Mutating a minibinder against a Dabb family protein

The target is a Dabb family protein from an unclassified Aureispira, possibly a single domain of it: MGCKLEKMLRHIVLFKIFDPEHNIPKAMAFFYTLPEIEEVQHFSLQQDQDSILLYTEFESKAALKIYLEHDIHTEVKRNTERLIEEKKIFDF

The starting binder has 91 residues: SEIEEIIELLKKLGFSDETIEKVEKFLKKFEEYEEEAKSSGENEEIKEEAKRFAFKIVKMVLDKPKNEEQEEIAPELFLLLFEFVEKILKQ

Structure prediction before any mutation:
């Protein structure tokens, strides 16, 4: 019943993936390296037939900024951007 | 109630009564789990189901054509939805 991290900043991204049968597994493999980033307090990936939902939580906007600029995040983006048909971001 | 607010936003987005009833049923299922988890402990299967359900709603809303007023409703809906689901995930 303990306190579950209140006031977390949620960063949620929905990716629609080109050629999803072949590319979702590739993108998922890269996305699974993101929780190595210290600032990530909660991490979840969900997929369906053509999309990936990336759910992350951070302690603050500053922590989110560090995550977005982190070398791991940059490497993931470089390797996945051509696989992504569309993405939508929700921060709240 | 949070469930009622979520349902009203889905109506404003133009979803059918059938779809809305399915969403309401699932939200009430998770609300019942929240009450049970306070005494019985957490259930990882239900938490994973809540995440998949939240994903389905987000995708359903994003895939639906929306006018300008409806485009502003989607973020409000997502805020309420994820606040609701967060309570489930924290059990």
């Amino acid at each position: 019943m303990g306190c579950k991290l209140e006031k977390m900043l949620r960063h949620i991204v929905l990716f629609k993936i080109f050629d999803p049968e072949h590319n979702i597994p590739k993108a998922m493999a890269f996305f699974y390296t993101l929780p190595e980033i210290e600032e990530v307090q909660h991490f979840s990936l969900q997929q369906d037939q053509d999309s990936i939902l990336l759910y992350t939580e951070f302690e603050s906007k500053a922590a989110l900024k560090i995550y977005l600029e982190h070398d791991i995040h940059t490497e993931v983006k470089r390797n996945t951007e051509r696989l992504i048909e569309e993405k939508k971001i929700f921060d709240f | 109630s949070e469930i009622e607010e979520i349902i009203e936003l889905l109506k404003k987005l133009g979803f059918s009564d059938e779809t809305i009833e399915k969403v309401e049923k699932f939200l009430k299922k998770f609300e019942e789990y929240e009450e049970e988890a306070k005494s019985s402990g957490e259930n990882e299967e239900i938490k994973e189901e809540a995440k998949r359900f939240a994903f389905k709603i987000v995708k359903m809303v994003l895939d639906k054509p929306k006018n300008e007023e409806q485009e502003e409703i989607a973020p409000e809906l997502f805020l309420l939805l994820f606040e609701f689901v967060e309570k489930i995930l924290k059990q």

The site lies mostly on the target's strands, where Ile12, Leu14, Leu53, Tyr55, Phe90 and Phe92 offer nonpolar surface. Around them are Lys7, Arg10, Lys88 and a polar stretch from Ser44 to Ser51. The binder faces this site with helices 3 and 4. Every structure and outcome here comes from prediction, and no binding was measured.

1. The binder's Phe78, in helix 4, rests against the target's Phe90. What does F78I do? It is predicted to destabilize the complex. The variant cannot be placed reliably on the target, perhaps because branched isoleucine is a poor substitute for a flat ring.

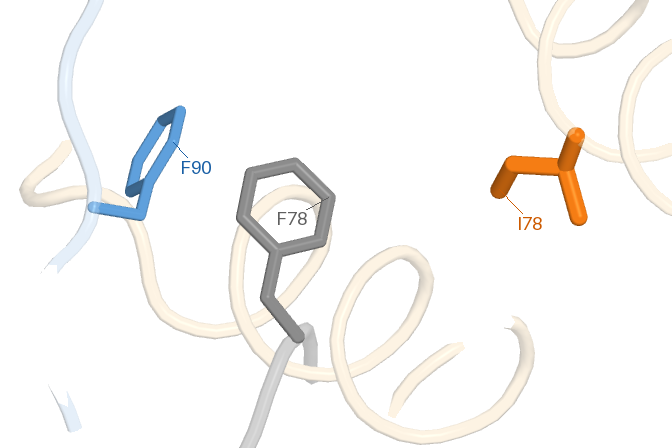
F78I laid onto the earlier pose near target Phe90, with the old side chain gray, the new one orange and target residues blue. Each close-up shows one of several predicted models, with close polar atoms joined by dashes; the description keeps to bonds found in a majority of the models.

2. The binder's Phe55, in helix 3, lies against the target's Leu14, Gln46, Gln47, Asp48, Ser51 and Leu53. How does F55K fare? It ranks worse. Its binding mode is uncertain, but a flexible, charged chain probably cannot cover this patch as the ring does.

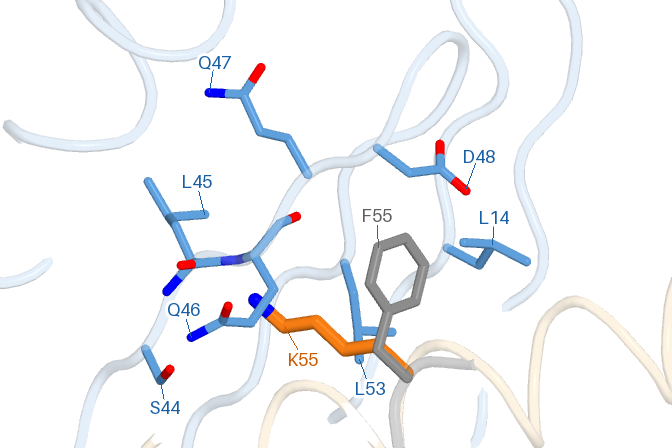
F55K laid onto the earlier pose near target Leu14, Gln46, Asp48 and Leu53.

3. Leu62 in helix 3 touches the target's Leu14 and Phe90. What happens when L62A shortens it? Predicted affinity increases greatly, and this becomes the running best. Ala62 still meets Phe90 and makes a backbone hydrogen bond to the target's Lys88, suggesting that a small side chain lets the helix settle closer.

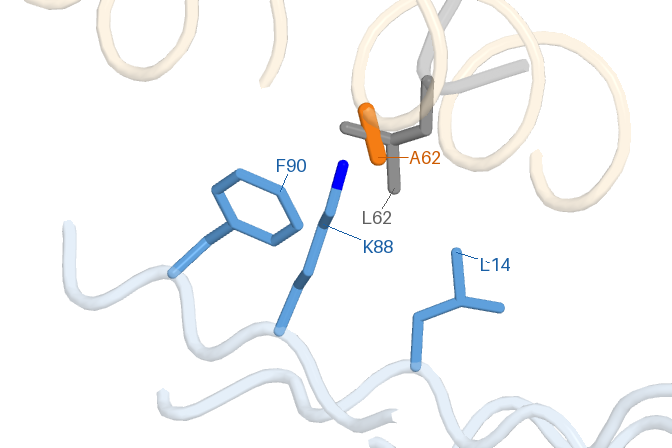
L62A with target Leu14, Lys88 and Phe90.

4. Arg52 in helix 3 only grazes the target's Gln46. Does R52K, which keeps the charge, matter? The ranking is about level, so arginine stays. Lysine grazes Gln46 too, and neither long chain seems to contribute much.

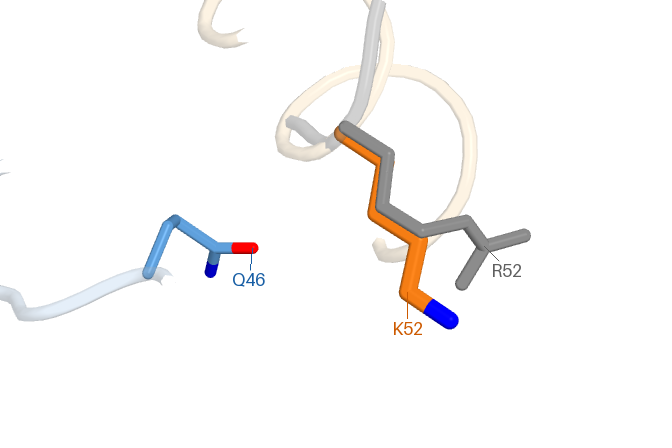
R52K with target Gln46.

5. Lys47 in helix 3 has no lasting contact with the target. What comes of K47R? The result is a predicted loss. Arginine does not engage the target either, so the contacts offer no explanation.

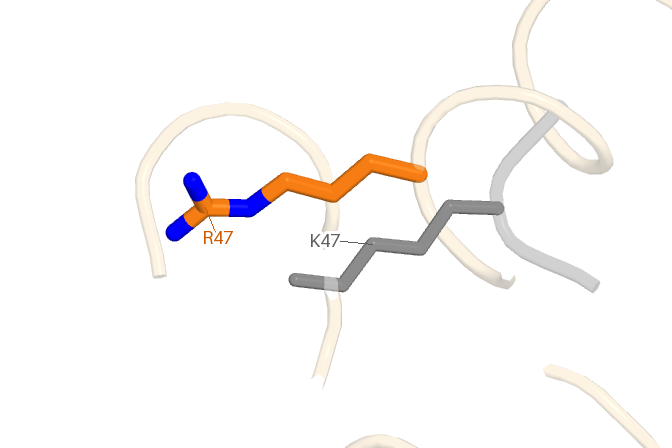
K47R, with no target residue close enough to draw.

6. Glu83 in helix 4 forms a salt bridge with the target's Lys7. What if E83D shortens the acid? The variant is expected to be a stronger binder and becomes the running best. Asp83 pairs with both Lys7 and Arg10, so the shorter chain may position its charge better. Elsewhere, the binder's Lys59 gains contact with the target's Ser51, while Phe55 loses Leu14.

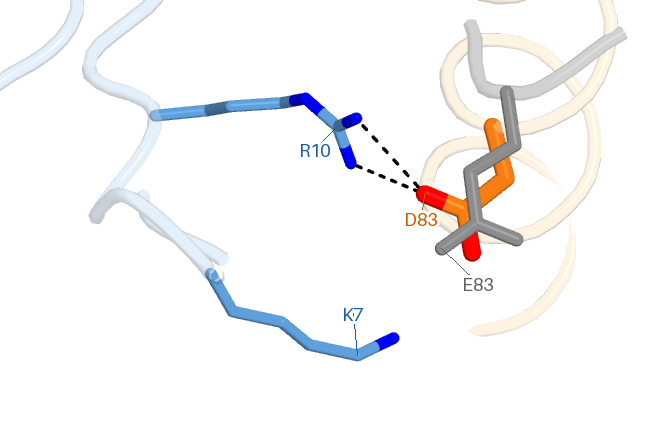
E83D with target Lys7 and Arg10.

7. Glu48 in helix 3 brushes the target's Gln46. What does reversing its charge with E48R do? Predicted affinity is essentially unchanged, and glutamate stays. Arg48 finds no stable partner, and the faint contact it gives up apparently matters little.

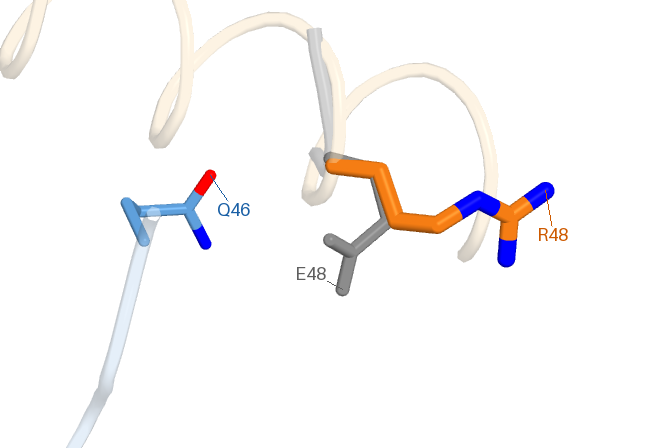
E48R with target Gln46.

8. The binder's Phe55 now touches the target's Gln46, Gln47, Asp48, Ser51 and Leu53. How does the larger ring of F55W do? It ranks far worse. No dependable pose emerges, and one possibility is that tryptophan is too bulky for the space.

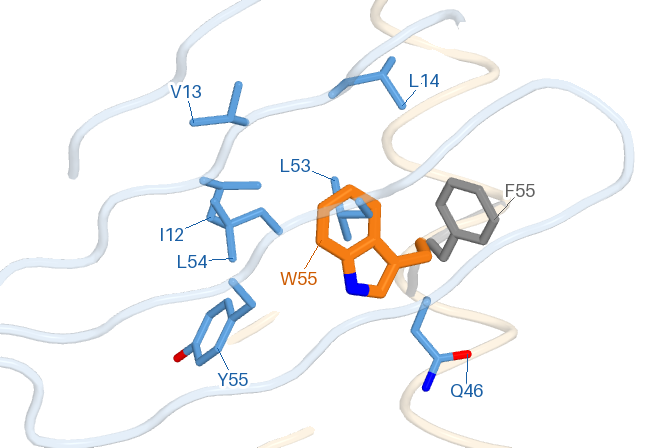
F55W laid onto the earlier pose near target Leu14, Gln46, Leu53 and Tyr55.

9. The binder's Ala62 touches the target's Phe90 and hydrogen bonds through its backbone to Lys88. What is the effect of A62D? It is predicted to destabilize the complex. Asp62 touches Leu14 and forms a salt bridge with Lys88, but the backbone bond and the Phe90 contact disappear. As with leucine, extra bulk probably hinders close approach, and a charge beside Leu14 may add to the cost.

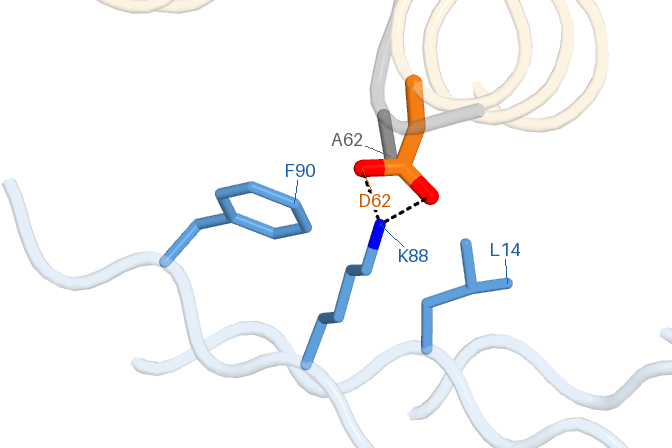
A62D with target Leu14, Lys88 and Phe90.

10. Phe82 in helix 4 nestles against the target's Arg10, Ile12, Tyr55 and Phe92. Where does F82E lead? Predicted affinity decreases sharply. Glu82 retains only Tyr55, and the binder's Asp83 loses its salt bridges. New contacts elsewhere, including binder Asp63 with target Lys88, apparently cannot make up for removing a ring from this largely nonpolar patch.

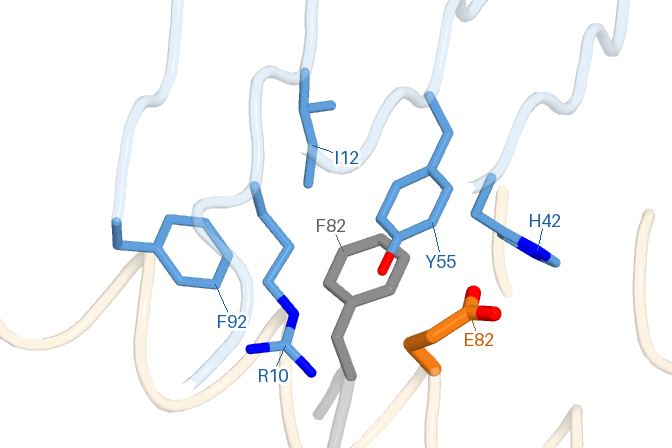
F82E with target Arg10, Ile12, Tyr55 and Phe92.

11. What if F55A removes the binder's ring from the target's Gln46 to Asp48, Ser51 and Leu53? The variant is expected to be a much weaker binder. Ala55 reaches only Gln46 and Leu53, and the binder's Lys56 replaces Lys59 as the partner of Asp48. A methyl group likely leaves too much of the patch uncovered.

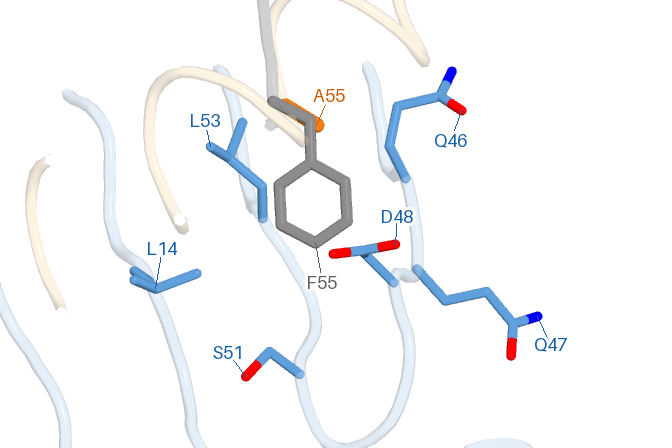
F55A with target Leu14, Gln46, Gln47, Asp48, Ser51 and Leu53.

12. Lys51 in helix 3 leans on the target's Gln46. Does K51E shift the balance? It ranks about the same, and lysine is kept. Glu51 trades that contact for a hydrogen bond to the target's Ser44, seemingly an even exchange.

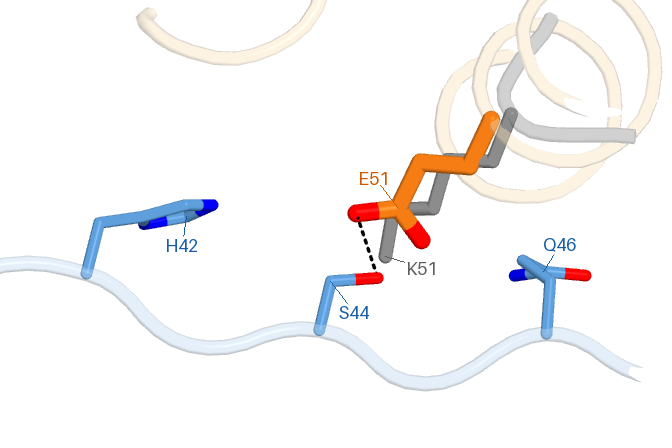
K51E with target His42, Ser44 and Gln46.

13. Leu79 in helix 4 sits against the target's Phe92. How does an acid fare here, in L79D? The predicted loss is large. Asp79 still touches Phe92 and forms salt bridges with Lys7 and Arg10, while the binder's Lys59 loses its bonds to Asp48 and Ser51. The new charge pairs probably do not repay the loss of leucine's nonpolar surface.

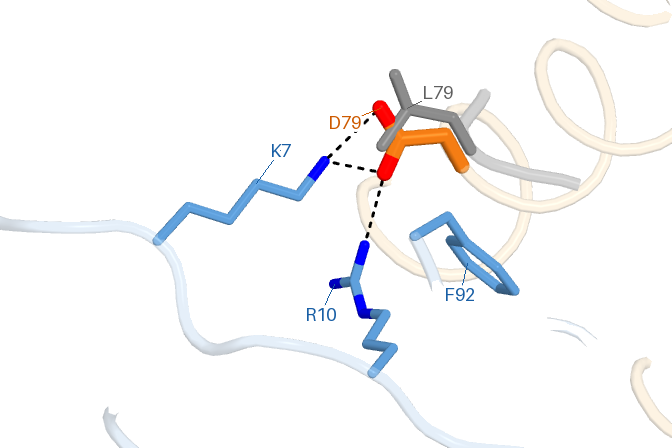
L79D with target Lys7, Arg10 and Phe92.

14. The binder's Arg52 still makes only glancing contact with the target's Gln46. What does R52H bring? It is predicted to stabilize the complex and becomes the running best. His52 lies against Gln46 and hydrogen bonds to it, so a compact polar ring seems to fit better than arginine or lysine. The binder's Glu48 also bonds to Gln46, Phe55 regains Leu14, and Val58 meets Leu53.

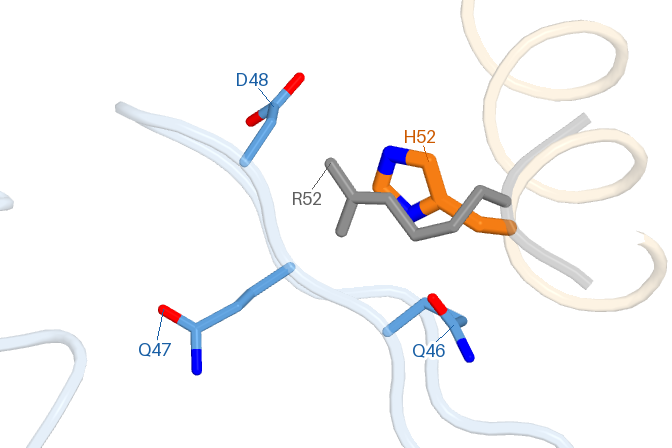
R52H with target Gln46, Gln47 and Asp48.

15. The binder's Lys47 remains without a regular target partner. How does K47R do with His52 in place? It ranks worse again. Arg47 has no lasting contact, and although binder Lys90 gains a salt bridge with target Glu57, the cause of the decline is unclear.

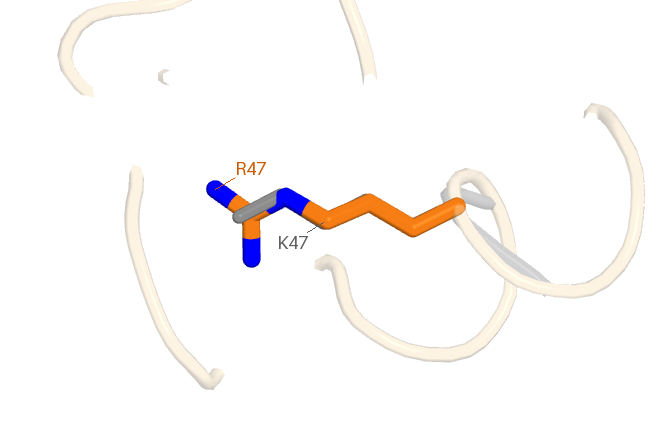
K47R, with no target residue within drawing range.

16. The binder's Phe55 once more spans the target's Leu14, Gln46 to Asp48, Ser51 and Leu53. What does F55K do in this setting? Predicted affinity decreases steeply. The pose is again unreliable, consistent with lysine being a poor match for the target's leucines.

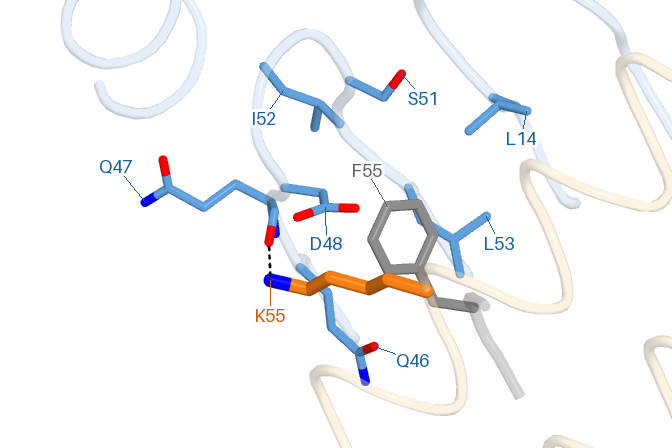
F55K with target Leu14, Gln46, Asp48 and Leu53.

17. And the opposite charge, F55E, in place of the same ring over the target's Leu14, Leu53 and their polar neighbors? This too is expected to be a much weaker binder, with no trustworthy pose. An acid probably suits neither the leucines nor the target's nearby Asp48.

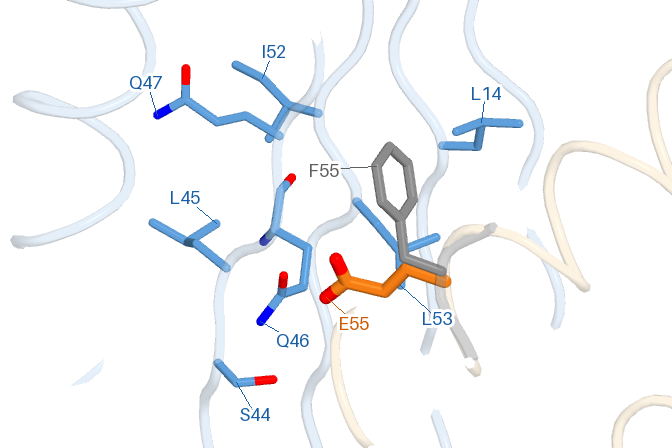
F55E laid onto the earlier pose near target Leu14, Gln46, Gln47 and Leu53.

18. Pro75 in helix 4 makes no persistent contact with the target. What follows from P75K? The ranking hardly moves, so proline stays. Lys75 also finds no partner. The binder's Asp63 pairs with the target's Lys88 but also nears its like-charged Glu86, effects that may cancel.

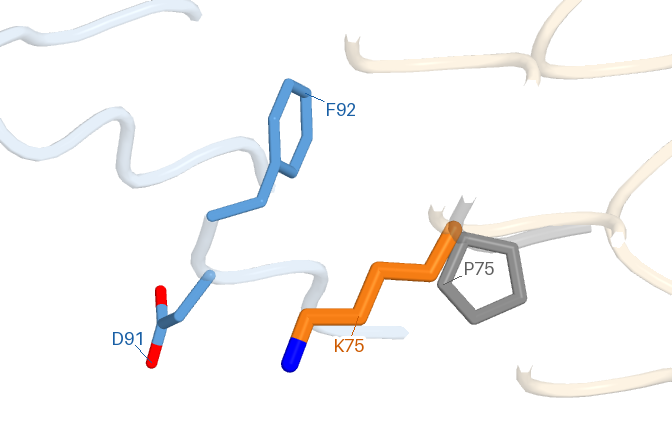
P75K with target Asp91 and Phe92.

The best design comes from round 14 and carries R52H/L62A/E83D. It ranks far better than the start, and its interface is predicted with confidence: SEIEEIIELLKKLGFSDETIEKVEKFLKKFEEYEEEAKSSGENEEIKEEAKHFAFKIVKMVADKPKNEEQEEIAPELFLLLFDFVEKILKQ

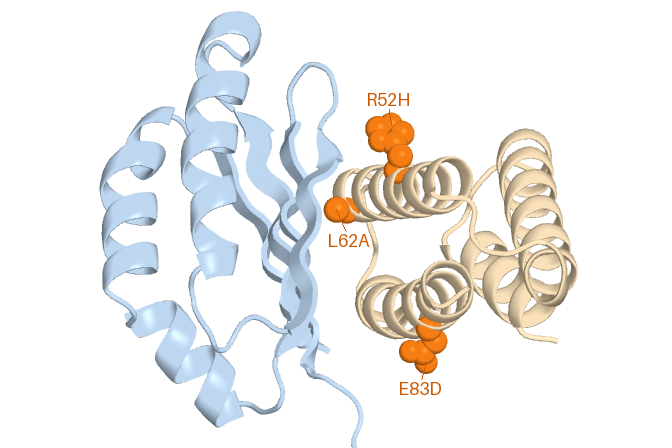
The final complex, with the target pale blue, the binder pale orange and side chains that differ from the start as orange spheres.

Against this target, the predictions favor a nonpolar core with well-placed polar contacts around it. On helix 3, they favor phenylalanine at 55, over the target's Leu14 and Leu53, where smaller, larger and charged replacements all rank worse. At 62 they favor a small alanine, whose backbone bonds to the target's Lys88. On helix 4, they favor phenylalanine at 78 against Phe90, leucine at 79 against Phe92, and phenylalanine at 82 against Ile12, Tyr55 and Phe92.

At the rim, the preferred residues are histidine at 52, bonding to the target's Gln46, and aspartate at 83, which in the final model joins the binder's Glu86 in pairing with Arg10. The binder's Lys59 pairs with Asp48 and Asp50, though it was never mutated. Positions 48, 51 and 75 tolerate the changes tried, while arginine at 47 is disfavored for reasons unknown. Above all, the predictions argue against charges at 55, 62, 79 and 82, even where they create a salt bridge.